A phenylalanine on a helix of the target, a bacterial PIN domain protein, gives this site its character: a greasy aromatic ring with leucines nearby and charged residues not far off. The binder is a 70-residue miniprotein. Structures and outcomes alike are computed, not measured: each change in binding described here reflects how a structure prediction model judges that mutant's interface.

Target sequence: MQYVLDACALLAFLRGEEGADKIESLLLDNNNRCLAHAVNLCEVYFNLVREYGEPTARAAIQNFRDIGILTVDDMSEPFWQDAGNLKATIKRISLADCFGLVTARNFKSPFVTSDHHELEAVSQYFPEIEISFFR

Starting binder sequence: MTYLERVLKEVEKADAYDVTPAEYGGKEYIVYVTEDGAWIVPADGDDDEDDEEVALMFLRLFRLKNKLKQ

Backbone model:
């Protein structure tokens, strides 16, 4: 099964936060493919740069690739117009999450997140996008 | 007790352990592997909170990669 991971899911695993075991279980299942949009990986990257510096952040991103997380780097005009439409409809959702949500829709796969209050509105306006909360 | 001291106490409980160097982000680490698990510490003996957080982050990645090989 495919899963699209947002930045909070990846950071929660790295930091051992609540829900980290669920993310680990997704990554360990050989029947799963885990995807992340490059914008969500950028968010992981800049958080780690601020906390620990660029060399550590680069190493963490490379280790996620080594584990088998596939980067989605679609920045085509239809793709980012779709992300823009989500942002325009749901004001409180971050632009980074809009890219993750369009990725999840296009791969017909759940978007894995912890943002209950923001992403529950997504289910109301865009019921075709499946949301999975890891905490 | 410091993170390094906690790790060394855990390693001491084992009858035997292997020691492997590792590098993450241009910084050197020491990985201790026993029958009970693996632990990672900065090679330079730095023990502040940021060093522990980074060591634990890479330990989680190390453990996951090992489980995937099985």
């Amino acid at each position: 099964m495919q899963y699209v991971l947002d930045a909070c899911a990846l950071l929660a695993f790295l930091r051992g936060e609540e829900g980290a075991d669920k993310i680990e279980s997704l990554l360990l299942d050989n029947n799963n493919r885990c995807l992340a949009h490059a914008v969500n990986l950028c968010e992981v990257y800049f958080n780690l740069v601020r906390e620990y510096g660029e060399p550590t952040a680069r190493a963490a991103i490379q280790n996620f690739r080594d584990i088998g997380i596939l980067t989605v780097d679609d920045m085509s005009e239809p793709f980012w117009q779709d992300a823009g439409n989500l942002k325009a409809t749901i004001k409180r959702i971050s632009l980074a999450d809009c890219f993750g949500l369009v990725t999840a829709r296009n791969f017909k796969s759940p978007f894995v997140t912890s943002d209950h209050h923001e992403l529950e509105a997504v289910s109301q306006y865009f019921p075709e996008i499946e949301i999975s909360f890891f905490r | 007790m410091t993170y390094l001291e906690r790790v060394l106490k855990e390693v001491e409980k084992a009858d035997a352990y292997d020691v492997t160097p590792a590098e993450y982000g241009g910084k050197e680490y020491i990985v201790y592997v026993t029958e009970d698990g693996a632990w990672i510490v900065p090679a330079d003996g730095d023990d502040d909170e940021d060093d522990e957080e980074v060591a634990l982050m890479f330990l989680r990645l190390f453990r996951l990669k090992n489980k995937l090989k099985q």

The phenylalanine is the target's Phe13. In the starting model, the binder meets it with three residues of its second helix: Arg60, Leu61 and Leu64. Earlier on that helix, Glu53, Val54, Met57 and Phe58 lie along a patch that includes the target's Tyr52, Thr56 and Ala59. At the far end, Lys65, Lys67 and Leu68 reach the target's Glu24, Leu28, Asn63, Asp66 and Ile67. Each mutant below is compared with the parent sequence, meaning the best design so far.

## Mutant 1: glutamine in place of Glu53

Should glutamine replace Glu53, the target is predicted to be held about equally tightly. The parent sequence stays as it is. Glu53, on the binder's second helix, hydrogen-bonds to the target's Tyr52 and rests against its ring. Glutamine keeps the ring contact but loses the hydrogen bond. The likely lesson is that this hydrogen bond adds little here.

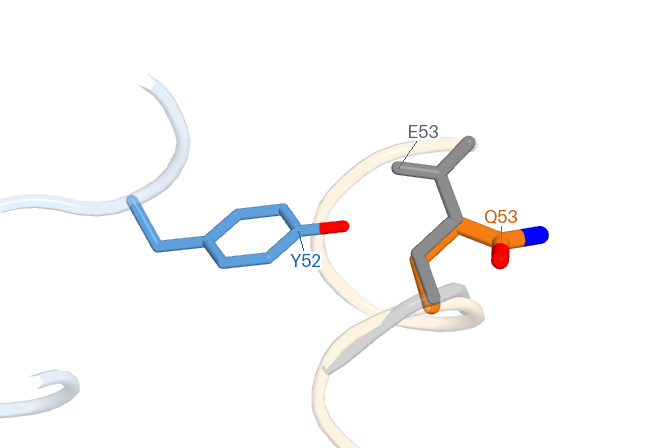
Close-up of glutamine in place of Glu53, with the old side chain in gray, the new one in orange and the target's Tyr52 in blue. These views use one predicted model apiece and draw its polar contacts as dashes; the discussion ignores those that don't recur across predictions.

## Mutant 2: serine in place of Thr34, alanine in place of Val54

Relative to the parent sequence, this pair of swaps makes the binder an equivalent one, as modelled, and neither is carried forward. Thr34 lies on a strand away from the target, and serine there touches nothing either. Val54, on the second helix, touches the target's Tyr52 and Thr56; the smaller alanine reaches only Tyr52. Meanwhile the binder's Met57 picks up the target's Ala60, which may offset the loss.

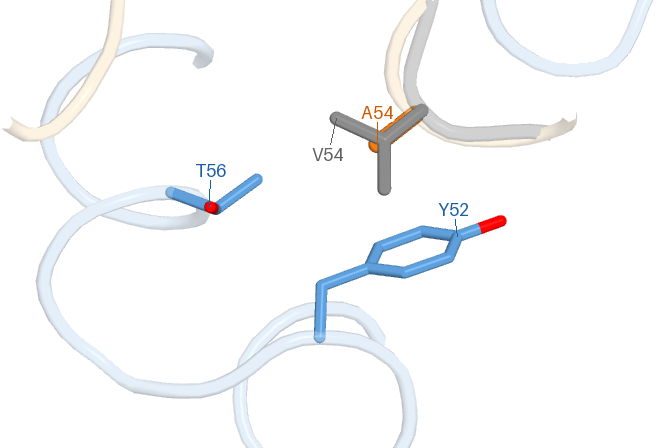
Close-up of alanine in place of Val54, with the target's Tyr52 and Thr56 drawn.

## Mutant 3: lysine in place of Arg60

The predicted effect of this swap on target engagement is a large reduction relative to the parent sequence, which is kept. Arg60 sits mid-interface on the second helix, lying against the target's Phe13 and Gly16 while its side chain hydrogen-bonds to the backbone of Leu14. With lysine, the model finds no placement it trusts, so there are no new contacts to read. Both side chains are positively charged, so charge alone probably does not do arginine's job.

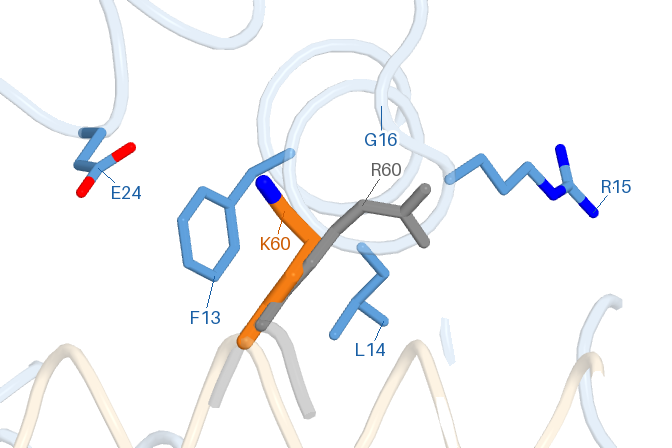
Close-up of lysine in place of Arg60, with the target's Phe13, Leu14, Arg15, Gly16 and Glu24 drawn.

## Mutant 4: alanine in place of Leu64

This swap likely makes the binder a tighter one than the parent sequence, by a plain margin, and it is carried forward. Leu64, on the second helix, touches the target's Phe13, Leu27, Leu28 and Ile67; alanine keeps only Leu27 and Ile67. Salt bridges from the binder's Lys65 to Asp66 and from its Lys67 to Glu24 also disappear, as does Leu68's contact with Leu28. In return, Leu61 reaches the target's Ala60, and Lys67 hydrogen-bonds to the backbone of Leu27. A count of contacts would not foresee this gain; perhaps a smaller side chain relieves crowding.

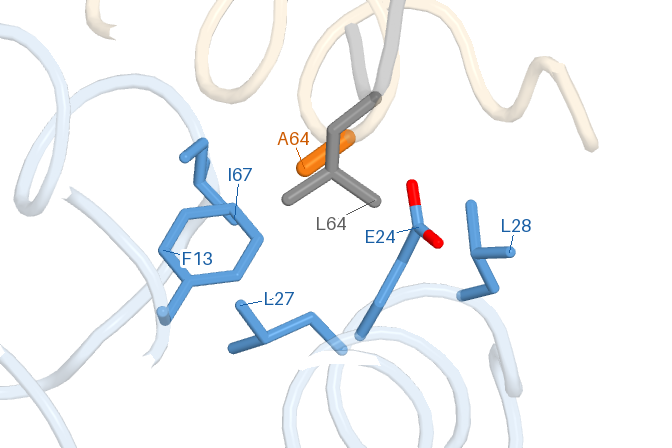
Close-up of alanine in place of Leu64, with the target's Phe13, Glu24, Leu27, Leu28 and Ile67 drawn.

## Mutant 5: histidine in place of Leu61

It seems that this mutant binds the target far less strongly than the parent sequence, at least in the model, so the swap is dropped. Leu61 is the binder's most connected residue, nestled among the target's Phe13, Leu14, Ala60, Asn63 and Phe64. With histidine the model gives no trustworthy placement. A polar ring is probably a poor substitute for a greasy side chain in such surroundings.

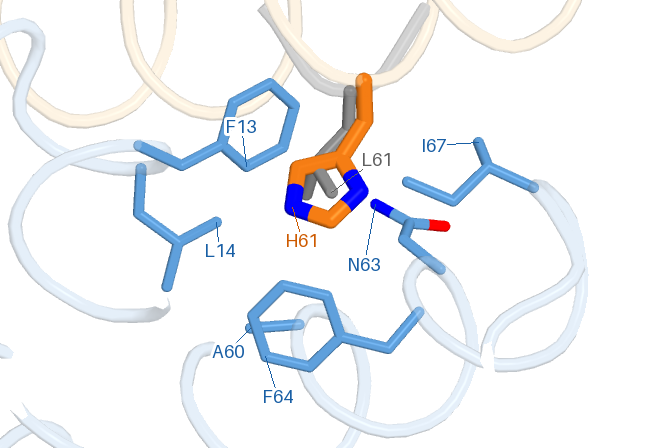
Close-up of histidine in place of Leu61, with the target's Phe13, Leu14, Ala60, Asn63, Phe64 and Ile67 drawn.

## Mutant 6: lysine in place of Ala64, methionine in place of Lys69

Should both swaps be adopted, the target is predicted to be held much more weakly, and the parent sequence stands. Ala64 touches the target's Leu27 and Ile67; Lys69, in the tail after the helix, lies against Leu28. The model cannot place this mutant reliably. A charged side chain facing Leu27 and Ile67 is a plausible culprit, but the two swaps come together and neither can be blamed alone.

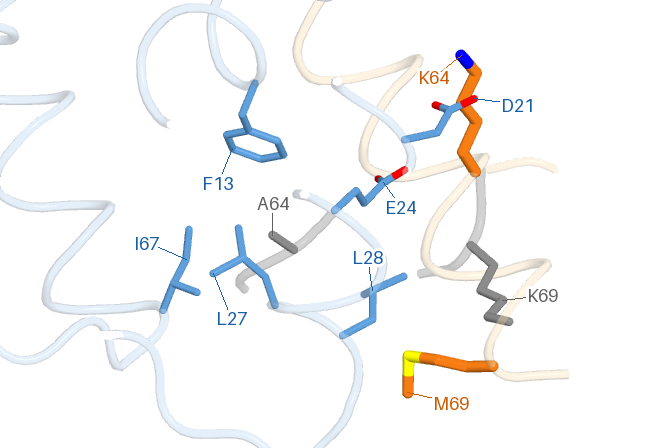
Close-up of lysine in place of Ala64 and methionine in place of Lys69, laid onto the earlier design's pose, with the target's Phe13, Asp21, Glu24, Leu27, Leu28 and Ile67 drawn.

## Mutant 7: lysine in place of Asp50

Relative to the parent sequence, this swap makes the binder a plainly better one in the model's view, and it is carried forward. Asp50, near the start of the second helix, has no lasting contact with the target. Lysine there hydrogen-bonds to the backbone of the target's Glu51 and lies against Tyr52, while Ala64 loses its touch on Leu27. The longer side chain probably helps by reaching a surface that aspartate does not.

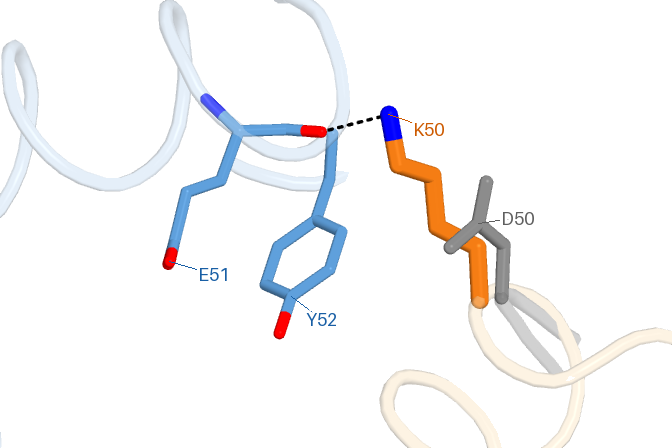
Close-up of lysine in place of Asp50, with the target's Glu51 and Tyr52 drawn.

## Mutant 8: lysine in place of Arg60, glutamate in place of Lys65

The predicted effect of this pair on target engagement is a large reduction relative to the parent sequence, which is kept. This time the lysine at 60 can be seen: it still touches the target's Phe13 and Leu14, but the hydrogen bond to Leu14's backbone and the contact with Gly16 are gone. At 65, glutamate sits close to the target's Asp66, where two negative charges should repel. The binder's Leu61 gains Ile67. The pair does not reveal how much each swap costs.

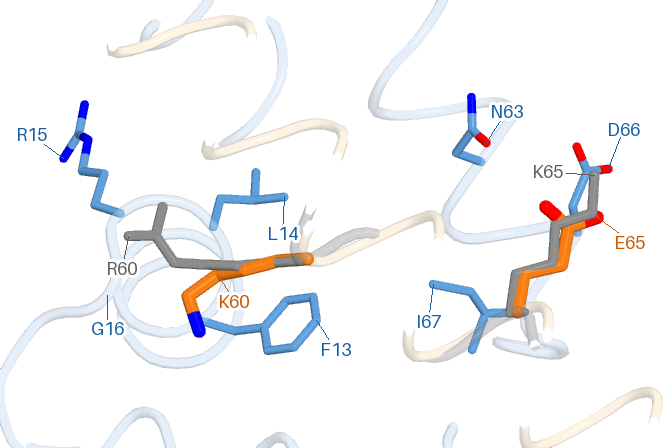
Close-up of lysine in place of Arg60 and glutamate in place of Lys65, with the target's Phe13, Leu14, Arg15, Gly16, Asn63, Asp66 and Ile67 drawn.

## Mutant 9: glycine in place of Arg60

This swap likely makes the binder a much looser one than the parent sequence, and it is not kept. Glycine has no side chain, so arginine's hydrogen bond to the backbone of the target's Leu14 and its contact with Gly16 vanish, leaving only a faint touch on Phe13. Losing those side-chain contacts is the likely reason.

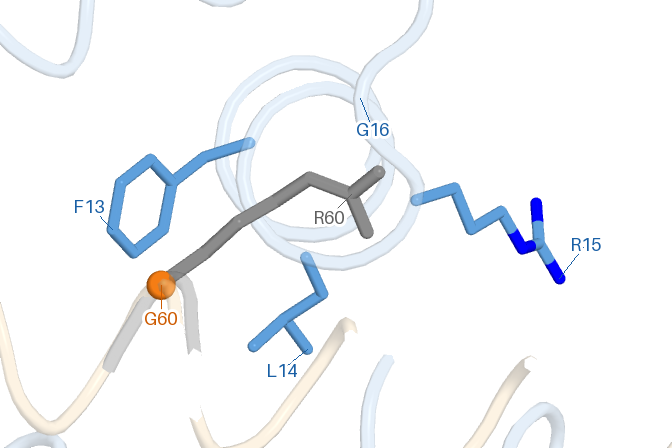
Close-up of glycine in place of Arg60, with the target's Phe13, Leu14, Arg15 and Gly16 drawn.

## Mutant 10: arginine in place of Glu53, valine in place of Lys69

It seems that this mutant binds the target more strongly than the parent sequence, a plain predicted gain, and both swaps are carried forward. Arginine at 53 only grazes the target's Tyr52, without glutamate's hydrogen bond, and valine at 69 only grazes Leu28. Elsewhere, the binder's Met57 now meets Tyr52 and Ala60, and Ala64 regains Leu27, while Tyr24 leaves Asn63 and Val54 leaves Thr56. These contacts do not show which swap matters.

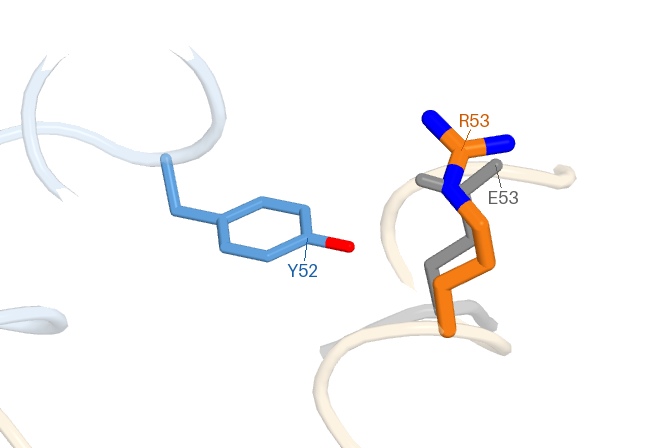
Close-up of arginine in place of Glu53, with the target's Tyr52 drawn.

## Mutant 11: lysine in place of Leu4, leucine in place of Ala64

Should these two swaps be adopted, the target is predicted to be held more weakly, by a plain margin; neither is kept. Position 4, on the first helix, touches nothing on the target before or after. Leucine at 64 adds the target's Phe13 and Leu28 to Leu27 and Ile67. Val54 and Phe58 gain contacts with Thr56 and Ala60, but Met57 loses Ala60 and Lys67 loses its hydrogen bond to Leu27's backbone. That last loss may matter, though the pair leaves it open.

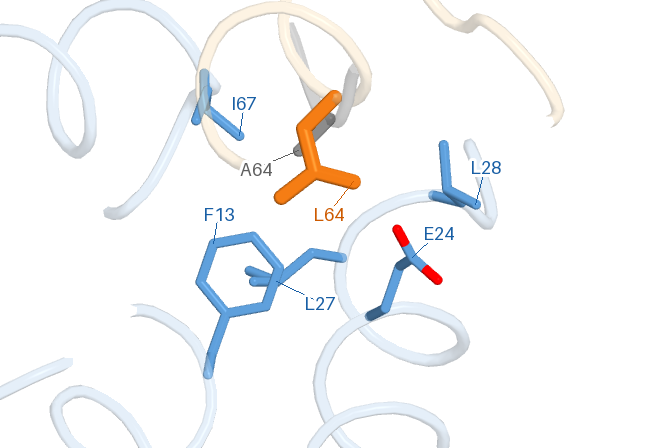
Close-up of leucine in place of Ala64, with the target's Phe13, Glu24, Leu27, Leu28 and Ile67 drawn.

## Mutant 12: leucine in place of Ala64

Relative to the parent sequence, this swap on its own makes the binder a plainly poorer one, by prediction, and alanine stays. Leucine again gains the target's Phe13 and Leu28, and Lys67 again loses its hydrogen bond to the backbone of Leu27. The bulkier side chain probably disturbs its surroundings more than its extra contacts repay.

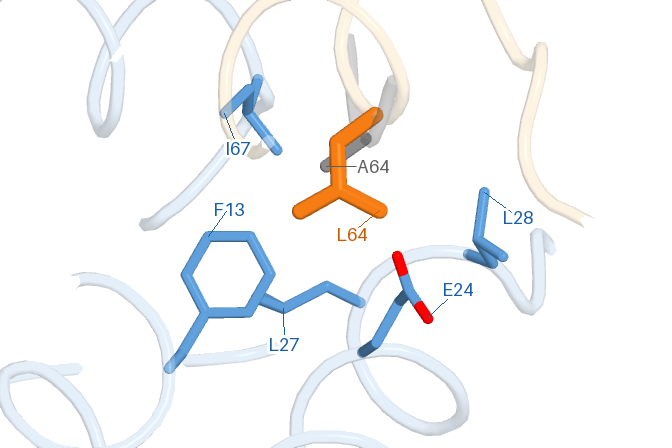
Close-up of leucine in place of Ala64 as a single swap, with the target's Phe13, Glu24, Leu27, Leu28 and Ile67 drawn.

## Mutant 13: valine in place of Lys67

The predicted effect of this swap on target engagement is a large reduction relative to the parent sequence, which is kept. Lys67 sits in the loop after the second helix, hydrogen-bonding to the backbone of the target's Leu27 and to Asn30 while lying against Leu28. The model finds no dependable placement with valine. Valine's side chain cannot form hydrogen bonds, which is the likely problem.

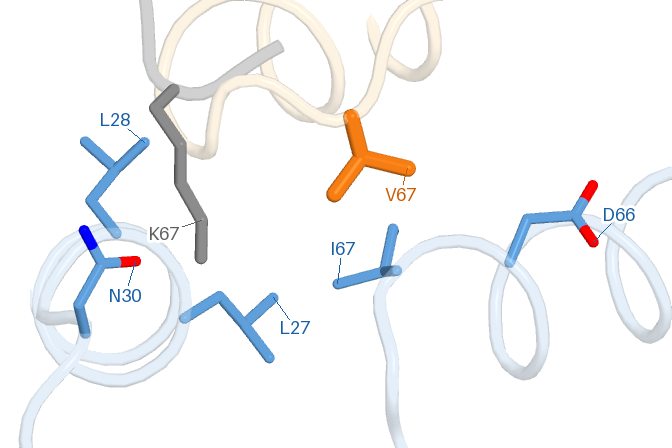
Close-up of valine in place of Lys67, laid onto the earlier design's pose, with the target's Leu27, Leu28, Asn30, Asp66 and Ile67 drawn.

## Mutant 14: lysine in place of Arg63, leucine in place of Ala64

This pair likely makes the binder a looser one than the parent sequence, by a plain margin, and neither swap is kept. Arg63, on the second helix, lightly touches the target's Glu24 and Leu28; lysine touches neither. Leucine at 64 gains Phe13 and Leu28 as before, and Lys67 loses its hydrogen bond to Leu27's backbone. Lys65 gains a hydrogen bond to Asn63, which evidently does not make up the difference.

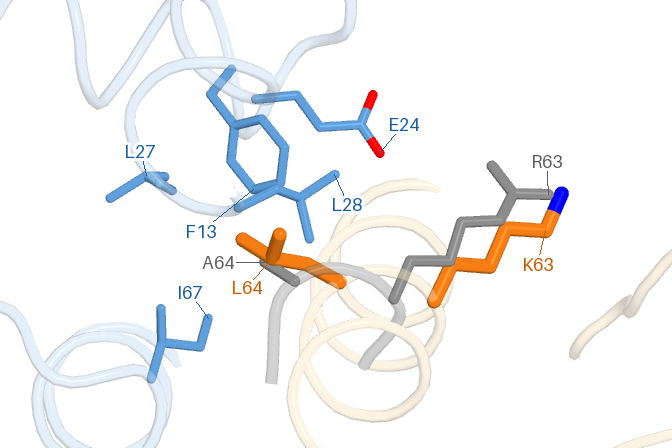
Close-up of lysine in place of Arg63 and leucine in place of Ala64, with the target's Phe13, Glu24, Leu27, Leu28 and Ile67 drawn.

## Mutant 15: lysine in place of Arg63

It seems that this mutant binds the target less strongly than the parent sequence, a plain predicted drop, so arginine stays. Lysine keeps the same light touch on the target's Glu24 and Leu28. Tyr24 gains Asn63 and Met57 loses Ala60. These small shifts do not clearly explain the result.

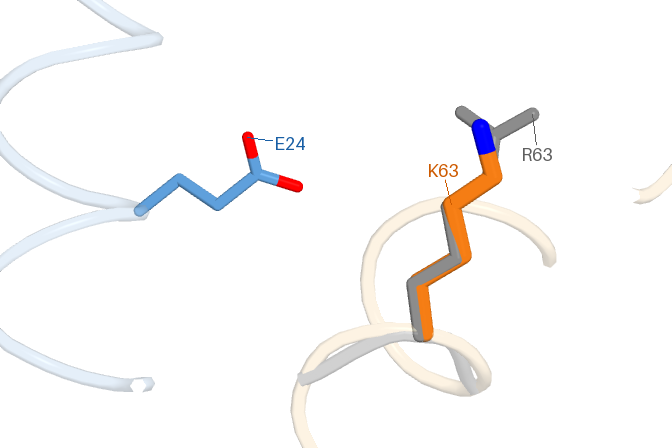
Close-up of lysine in place of Arg63, with the target's Glu24 drawn.

## Mutant 16: alanine in place of Leu61

Should alanine replace Leu61, the target is predicted to be held far more weakly, and the swap is dropped. Leucine here touches the target's Phe13, Leu14, Ala60, Asn63 and Phe64. The model offers no reliable placement for the mutant. Alanine is nonpolar too, so the likely shortfall is size.

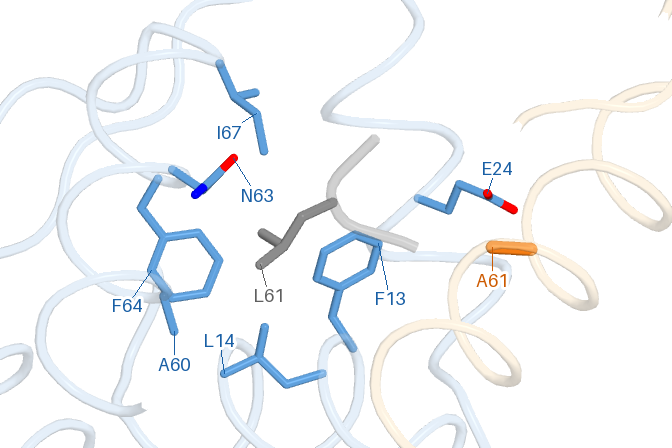
Close-up of alanine in place of Leu61, laid onto the earlier design's pose, with the target's Phe13, Leu14, Glu24, Ala60, Asn63, Phe64 and Ile67 drawn.

## Mutant 17: valine in place of Leu61

Relative to the parent sequence, this swap makes the binder a far poorer one in the model, and leucine stays. Valine touches the target's Asn63 and Ile67 but misses Phe13, Leu14, Ala60 and Phe64. Tyr24 gains Asn63 and Ala64 trades Leu27 for Phe13, without rescuing the mutant. Valine is only slightly smaller than leucine, yet probably too short to fill the same space.

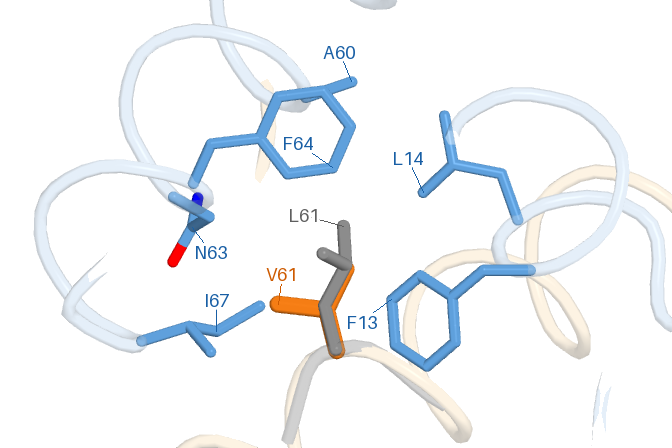
Close-up of valine in place of Leu61, with the target's Phe13, Leu14, Ala60, Asn63, Phe64 and Ile67 drawn.

## The best design

The best design overall is the one from mutant 10. It carries alanine at 64, lysine at 50, arginine at 53 and valine at 69, and is predicted to bind far better than the starting design.

Final binder sequence: MTYLERVLKEVEKADAYDVTPAEYGGKEYIVYVTEDGAWIVPADGDDDEKDERVALMFLRLFRAKNKLVQ

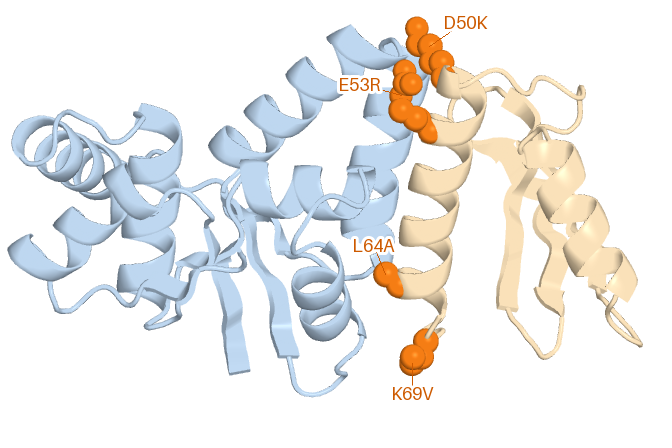
The whole final complex, with the target in pale blue, the binder in pale orange and the side chains that differ from the start as orange spheres.

## What this target wants from a binder

The predictions favor a binder helix whose center is held by Leu61 and Arg60. Position 61 wants leucine's full greasy bulk among the target's Phe13, Leu14, Ala60 and Phe64: histidine, alanine and valine all fare far worse. Position 60 wants arginine, which combines contact with Phe13 and Gly16 with a hydrogen bond to Leu14's backbone. Lysine and glycine each fail there alone.

Position 64 favors something small. Alanine beats leucine in both directions of the swap, even though leucine touches more of the target. Lysine there looks unwise, but it was tried only alongside methionine at 69. Position 67 favors lysine, which can hydrogen-bond to the target's Leu27 backbone and Asn30; valine is the only alternative tested.

At the helix's start, lysine at 50 is favored over aspartate, reaching the target's Glu51 and Tyr52. Position 53 is more tolerant: glutamate and glutamine come out even, and arginine's benefit cannot be separated from that of valine at 69. Arginine is favored over lysine at 63, for reasons the contacts leave unclear. Glutamate at 65, near the target's Asp66, is best avoided on charge grounds, though it was never tested alone.

The broader lesson is to avoid trimming Leu61, treating lysine as equal to arginine at 60, or adding bulk at 64 merely to gain contacts.